A patch of protein that mixes greasy and charged groups poses an awkward chemical problem. Its nonpolar surfaces gain from being covered, but any charge or backbone group covered along with them gives up its water and needs a new partner. This site on a ferredoxin from Nocardia is such a patch, with tryptophans and prolines lying among aspartates and an arginine.

The target sequence: MYWDPLPTVRASASLRNVGWDDGRLLDPPDTYLRGMWENRDWRNVPGPFYGAQTDTCWAGRPIAPDHIVYEDGYGGELVFRQPQNARQTQRVLSAAWTDPFMAYACDGGDHWNLELIRTWWAERASLRVWIDAVDSKWSISEDPVTRDAAKGLRDFRSYLDNGLQTYLREYGFWLENHRPALPEETLPDLGD

The starting design, a 63-residue minibinder: MLKGYSDEEKEKIRKEYFKAADEILEELAEFFEKEGVPEEEAKRQVRRMKVIFEVFWEFILLN

A model of the two together, with the target as the first chain:
Amino acid sequence: MYWDPLPTVRASASLRNVGWDDGRLLDPPDTYLRGMWENRDWRNVPGPFYGAQTDTCWAGRPIAPDHIVYEDGYGGELVFRQPQNARQTQRVLSAAWTDPFMAYACDGGDHWNLELIRTWWAERASLRVWIDAVDSKWSISEDPVTRDAAKGLRDFRSYLDNGLQTYLREYGFWLENHRPALPEETLPDLGD
Amino acid sequence: MLKGYSDEEKEKIRKEYFKAADEILEELAEFFEKEGVPEEEAKRQVRRMKVIFEVFWEFILLN
């Protein structure tokens, strides 16, 4: 069942930052969620959140390791697993706050539709090739931060094979119907 | 990369690093004031950059 993170985002100034600015409340979300859709990296998984030319200098993923991976160019952040509860949303927001470019965004729901999700899903083999190539380099790095980044890519690959399709079908239903699907309702097919 | 340095030398380098970082943050704050950036926005950005300097030390330089 799809869980909408936006109510938690709107109330998030009452939540603690659980990242590197520990002991302070999160800033109002519009002060750091300023990413633009046209700047998003295509490897972000469809959903409310995405990175749009961010650079936390590899400080972001440790805050939300179940949700964020780095791309291998300049280390921009990709959201690979969308948050599905308030605690997960808090972690993604805390990671996003750390980006000095303020280039995470949470307006994916204003842009995604089922057709775009299907187009994205059709590229999953290309995404997997990229993941495998980078994992092969980063997994053998002498730097433990780089090896952890490689683990994030393996988690992304695992999610591609186990659960992501279901999430995208549920999100597609949500986008079209503005409510979660009931258990007996048929979710949209993503095709091949 | 500071792996080959003694603890004493690491601490000396750390102090020099954060002294330089503090000077950069002061310059950034002055720049925001000159450009008319609202005070609250400027403080958030200065704080965010300070955190990045701290993380860079912890995760990149020290390792």

All the structures and binding outcomes here come from computation, and none from experiment.

The binder meets the target with its second helix, where the edits sit unless noted. Each variant is made from the current lead, the best design so far, and compared with it.

## Q45L

The binder's Q45 hydrogen-bonds to the backbone of target P100. What happens with leucine, similar in size but nonpolar?

Prediction: Q45L ranks worse. No reliable binding arrangement emerges. Leucine cannot make the hydrogen bond, which may be part of the cost.

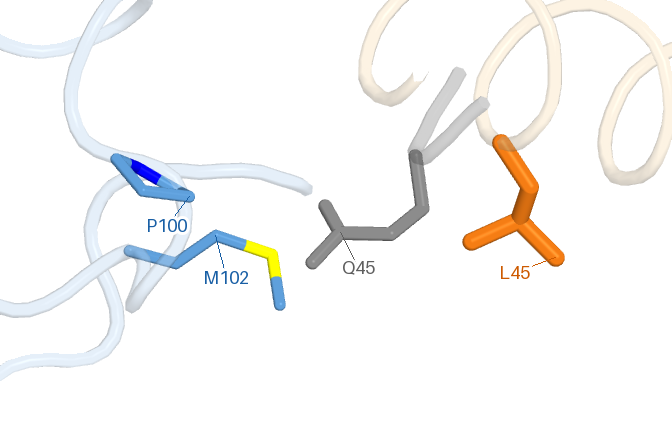
Q45L near target P100 and M102, with the old side chain gray, the new one orange and the target's residues blue. These views use one predicted model apiece and draw its polar contacts as dashes; the text counts only contacts that most of the models share.

## Q45V+R47E

Binder Q45 has its bond to target P100, while binder R47 lies against target W97 and forms a salt bridge with D21, close to the like-charged R24. How does valine at 45 fare alongside a charge reversal at 47?

Prediction: The pair is neutral. The binder shifts, V45 has no lasting contact, and E47 keeps only target W97. Binder R44 trades its salt bridge with target D27 for packing on M102. Relief from repulsion by R24 may offset the losses, but the edits cannot be separated.

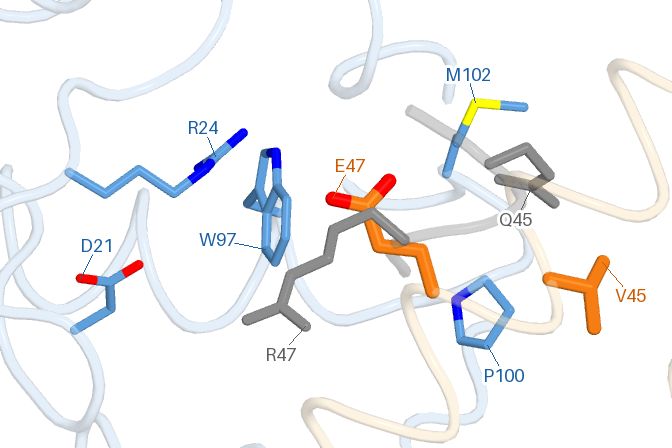
Q45V+R47E with target D21, R24, W97, P100 and M102.

## R48K

Binder R48 pairs with target D27, hydrogen-bonds to the backbone of W97 and nestles along the stretch from W97 to P100. Can lysine do the same work?

Prediction: R48K is expected to be a weaker binder, and its placement is uncertain. The charge remains, so arginine's flat guanidinium group, with its several hydrogen-bond donors, probably matters.

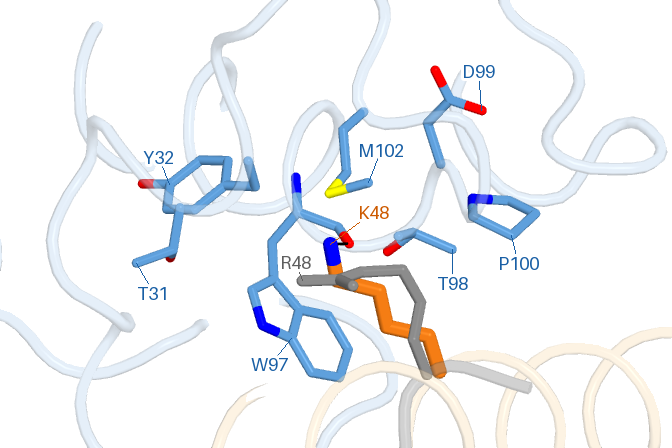
R48K with target T31, Y32, W97 to P100 and M102.

## R48Y

Tyrosine offers both a flat face and a donor. Can it replace binder R48 against target D27 and the W97 to P100 stretch?

Prediction: The edit is deleterious, leaving no trustworthy docking. A rigid, uncharged ring presumably cannot reproduce arginine's reach and bonding.

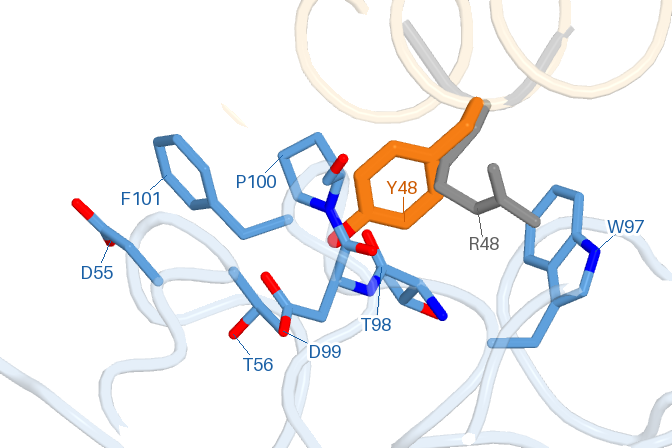
R48Y laid onto the earlier design's pose, with target D55, T56 and W97 to F101.

## Q45F

Aromatic rings often stack on proline. Would phenylalanine suit the spot where binder Q45 bonds to the backbone of target P100?

Prediction: Q45F ranks worse, with no dependable fit. Valine also drops the bond yet was tolerated alongside R47E, so nonpolar bulk may contribute to the cost here.

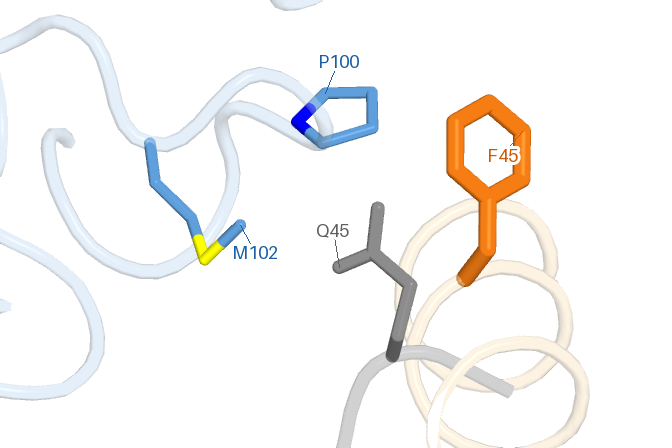
Q45F beside target P100 and M102.

## I13V

Binder I13, in the first helix, has no consistent contact with the target. Does trimming it by one carbon matter?

Prediction: I13V ranks about the same. V13 also stays out of the interface, and the starting design remains the current lead.

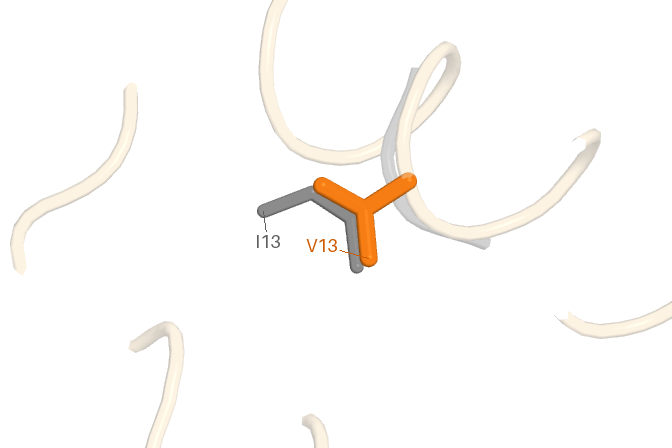
I13V, with no target residue close enough to be drawn.

## F59I

Binder F59 rests on target W20 and P62. Will a branched aliphatic side chain serve in place of the ring?

Prediction: F59I is expected to bind more weakly, and the model cannot place it with confidence. At this stage the binder may depend on the ring to span both target residues.

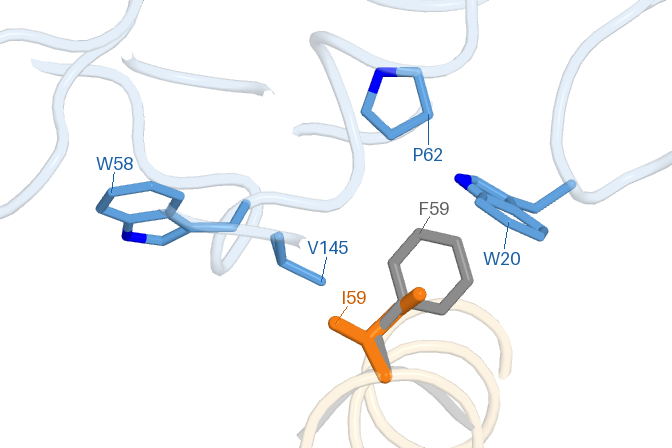
F59I laid onto the earlier design's pose, with target W20, W58, P62 and V145.

## M49R

Binder M49 leans on target P100. What does arginine, also long and flexible, do there?

Prediction: M49R is deleterious. The complex has no well-defined arrangement, perhaps because a proline ring offers nothing to compensate a charge.

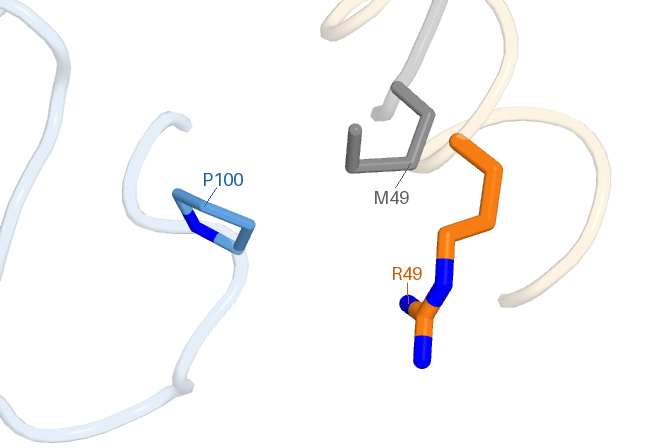
M49R next to target P100.

## R47L

Binder R47 touches target W97 and pairs with D21, but also sits near the positive R24. What if it becomes leucine?

Prediction: R47L is expected to be a much stronger binder and becomes the current lead. L47 packs against target W20 and W97, and the binder repositions. Its I52 gains target A59 and T98 and its V55 moves from W20 to P62, while its M49 leaves P100. Covering the tryptophans without repulsion from R24 appears to be worth more than the salt bridge.

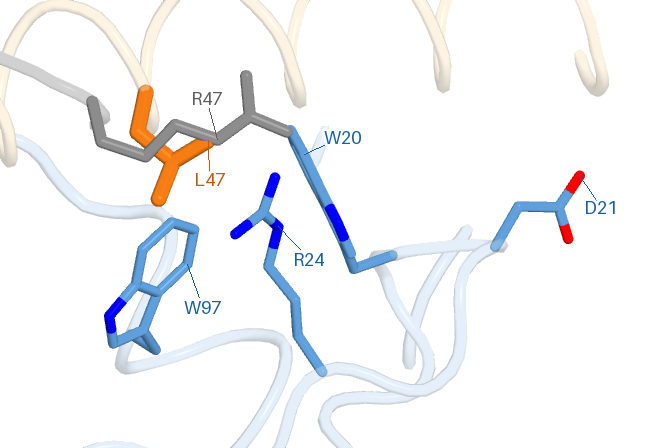
R47L with target W20, D21, R24 and W97.

## R48K with L47 in place

In the shifted complex, binder R48 bonds to the backbone of target W97 and touches W97, T98 and M102, without its D27 salt bridge. Is lysine acceptable now?

Prediction: R48K ranks far worse and has no convincing docked position. This suggests that arginine's shape and backbone bond count for more than charge alone.

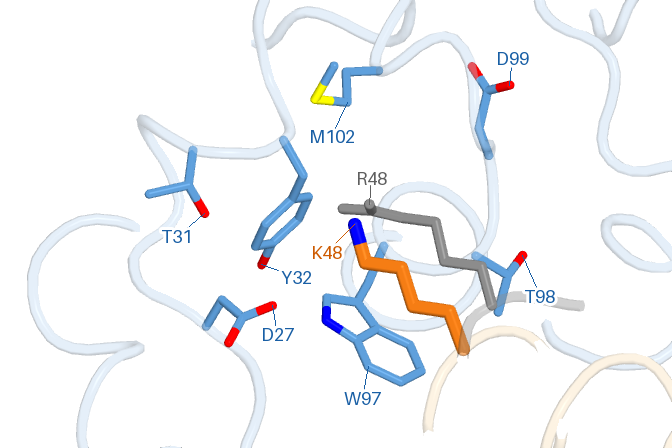
R48K with target D27, T31, Y32, W97, T98, D99 and M102.

## I60Y

Binder I60, near the end of the helix, touches target V145. What comes of a larger side chain with a polar tip?

Prediction: I60Y is beneficial and is carried forward. Y60 keeps target V145, adds P62 and hydrogen-bonds to the backbone of W58, while binder L47 picks up target R24. Tyrosine probably suits this spot because its ring covers nonpolar surface and its hydroxyl finds a partner.

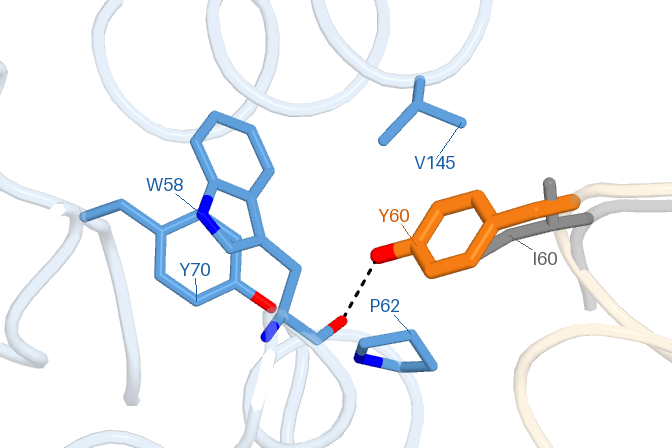
I60Y with target W58, P62, Y70 and V145.

## F56W

Binder F56 sits against target C57. How does the larger ring system of tryptophan compare?

Prediction: F56W ranks better and joins the current lead. W56 hydrogen-bonds to the backbone of target C57, although binder I52 loses touch with target T98. The likely advantage is the indole NH, a donor that phenylalanine lacks.

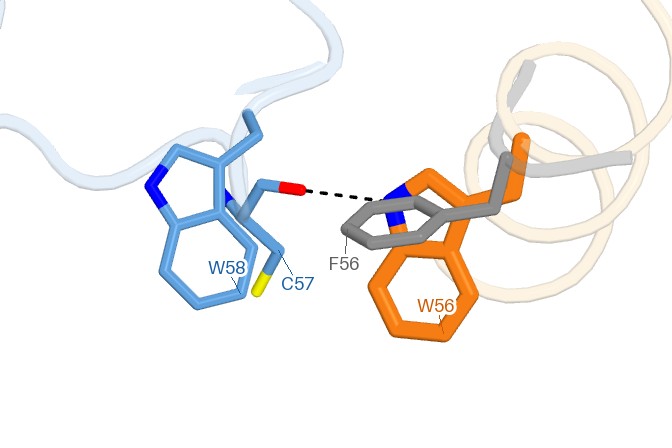
F56W beside target C57 and W58.

## F59V

Binder F59 now contacts only target P62. What is the effect of shrinking it to valine?

Prediction: F59V is neutral, so F59 stays. V59 still reaches target P62, with small packing changes elsewhere. Isoleucine was costly in the starting design, but the ring may matter less now that it has left target W20 and binder W56 and Y60 help hold this end.

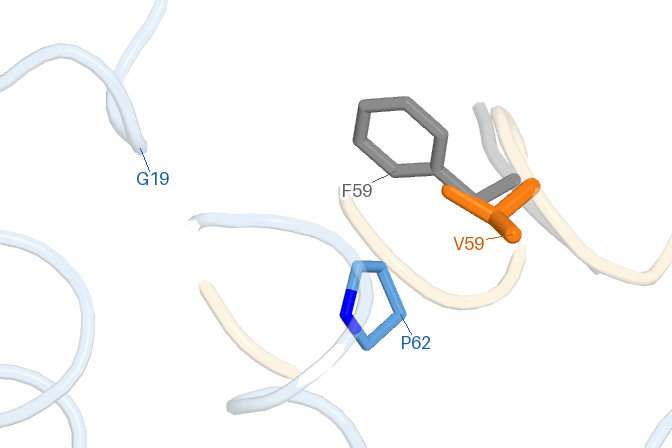
F59V with target G19 and P62.

## R48W

Binder R48 still bonds to the backbone of target W97 and lies against W97 and M102. Could tryptophan, flat and carrying an NH, substitute?

Prediction: R48W is expected to be a far weaker binder, with no credible pose. Like lysine and tyrosine, it apparently cannot match arginine's combination of slender reach and a flat bonding tip.

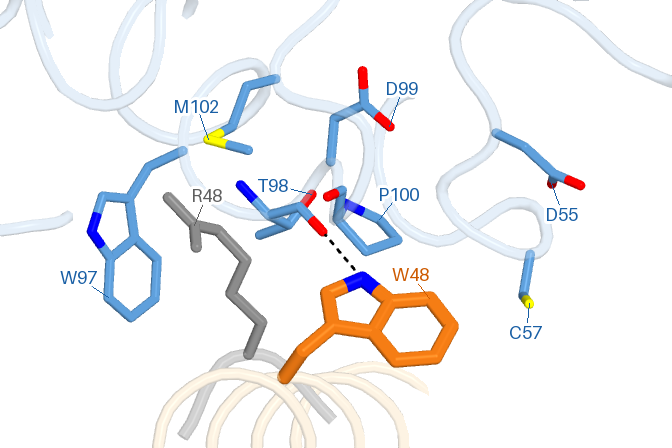
R48W with target D55, C57, W97 to P100 and M102.

## V51T+Y60R

Binder V51 contacts target W20 and W97, and binder Y60 bonds to the backbone of target W58 while covering W58, P62 and V145. What follows when both become more polar?

Prediction: The variant ranks worse. T51 retains both tryptophans, whereas R60 has no stable contact. Losing the tyrosine's interactions is a plausible cause, though a hydroxyl against the tryptophans could also cost something.

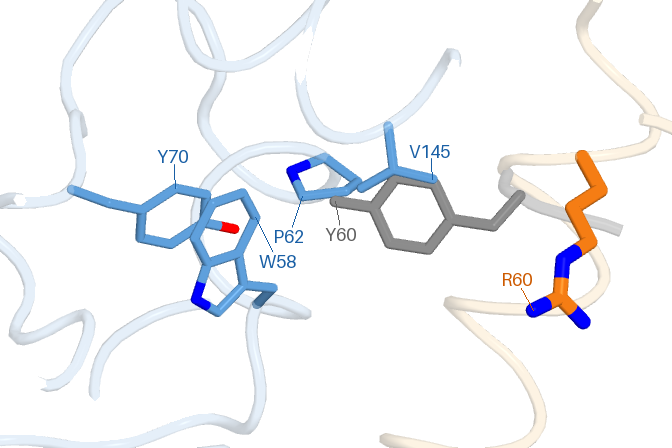
Y60R, from V51T+Y60R, with target W58, P62, Y70 and V145.

## L47K+V55I

Binder L47 currently touches target R24 and W97, and binder V55 fits against target A59, P62 and I63. How do lysine at 47 and an extra carbon at 55 fare together?

Prediction: The combination is deleterious. I55 keeps the same partners, and K47 lies on target W20 and W97 but returns a positive charge to the vicinity of R24. That repulsion would fit the R47L result, although I55 is not tested alone.

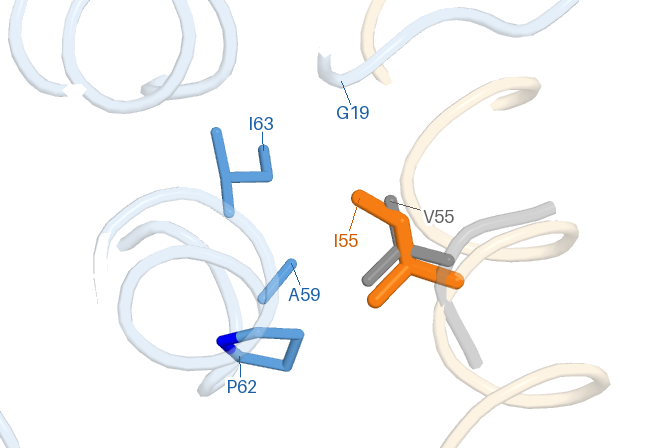
V55I, from L47K+V55I, with target G19, A59, P62 and I63.

## V55E

Target A59, P62 and I63 surround binder V55. Can glutamate occupy that space?

Prediction: V55E ranks far worse, and no clear binding mode remains. The carboxylate would probably have to shed water among nonpolar side chains that cannot pair with it.

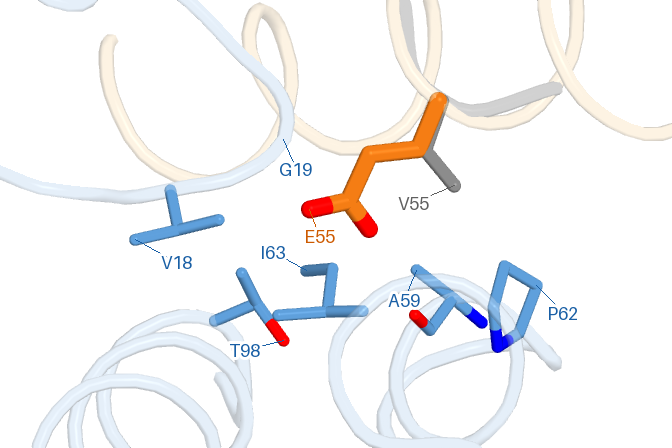
V55E laid onto the earlier design's pose, with target V18, G19, A59, P62, I63 and T98.

## M49F+E54Q

Binder M49 now lacks a regular target contact, and binder E54 only grazes target W20 and D21. What happens with a ring at 49 and a neutral amide at 54?

Prediction: M49F+E54Q is expected to be a stronger binder, and both edits are kept. F49 packs on target P100, Q54 skims G19 and D21, and binder V51 gains target G19. Covering the proline and removing a negative charge near D21 could each help, but neither edit is isolated.

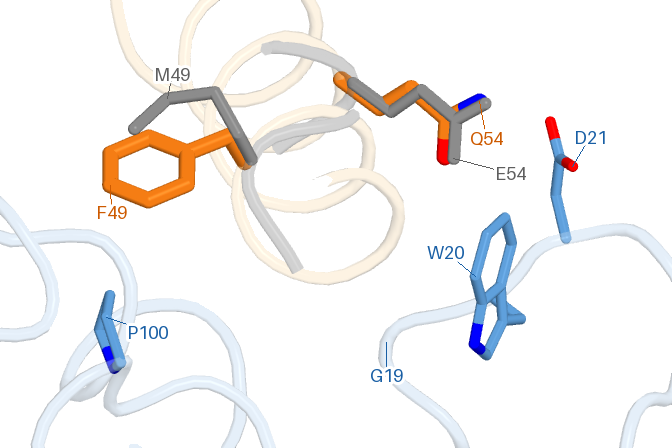
M49F+E54Q with target G19, W20, D21 and P100.

## The resulting design

The best design overall carries R47L+M49F+E54Q+F56W+I60Y. It ranks far better than the start, with a confidently modelled interface.

Its sequence: MLKGYSDEEKEKIRKEYFKAADEILEELAEFFEKEGVPEEEAKRQVLRFKVIFQVWWEFYLLN

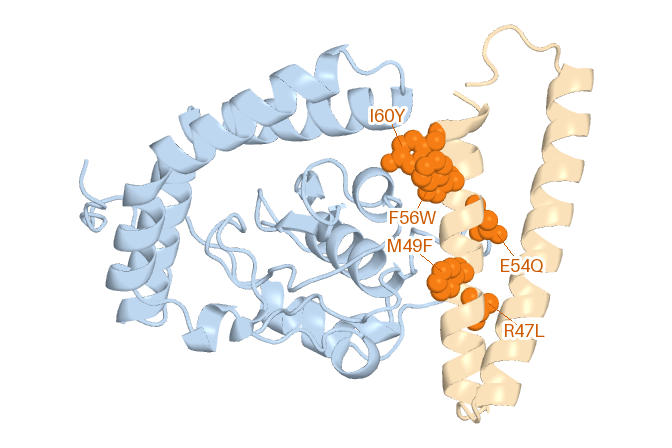
The final complex, with the target pale blue, the binder pale orange and side chains that differ from the start as orange spheres.

## What this target wants

The predictions favor a helix with a nonpolar middle. Binder L47 and V51 cover target W20 and W97, binder I52 lies on target C57, A59, T98 and P100, and binder V55 fits target A59, P62 and I63.

Around that middle, they favor side chains that hydrogen-bond to the target's backbone: arginine at 48 to W97, tryptophan at 56 to C57, tyrosine at 60 to W58 and glutamine at 45 to P100. Binder R44 retains a salt bridge with target D27. Phenylalanine at 49 and glutamine at 54 are favored as a pair, and position 59 accepts phenylalanine or, in the improved interface, valine.

The predictions argue against replacing R48, even with lysine, and against leucine or phenylalanine at 45, arginine at 49 and glutamate at 55. They also disfavor a positive charge at 47, beside target R24, and, on the evidence of a paired edit, arginine at 60.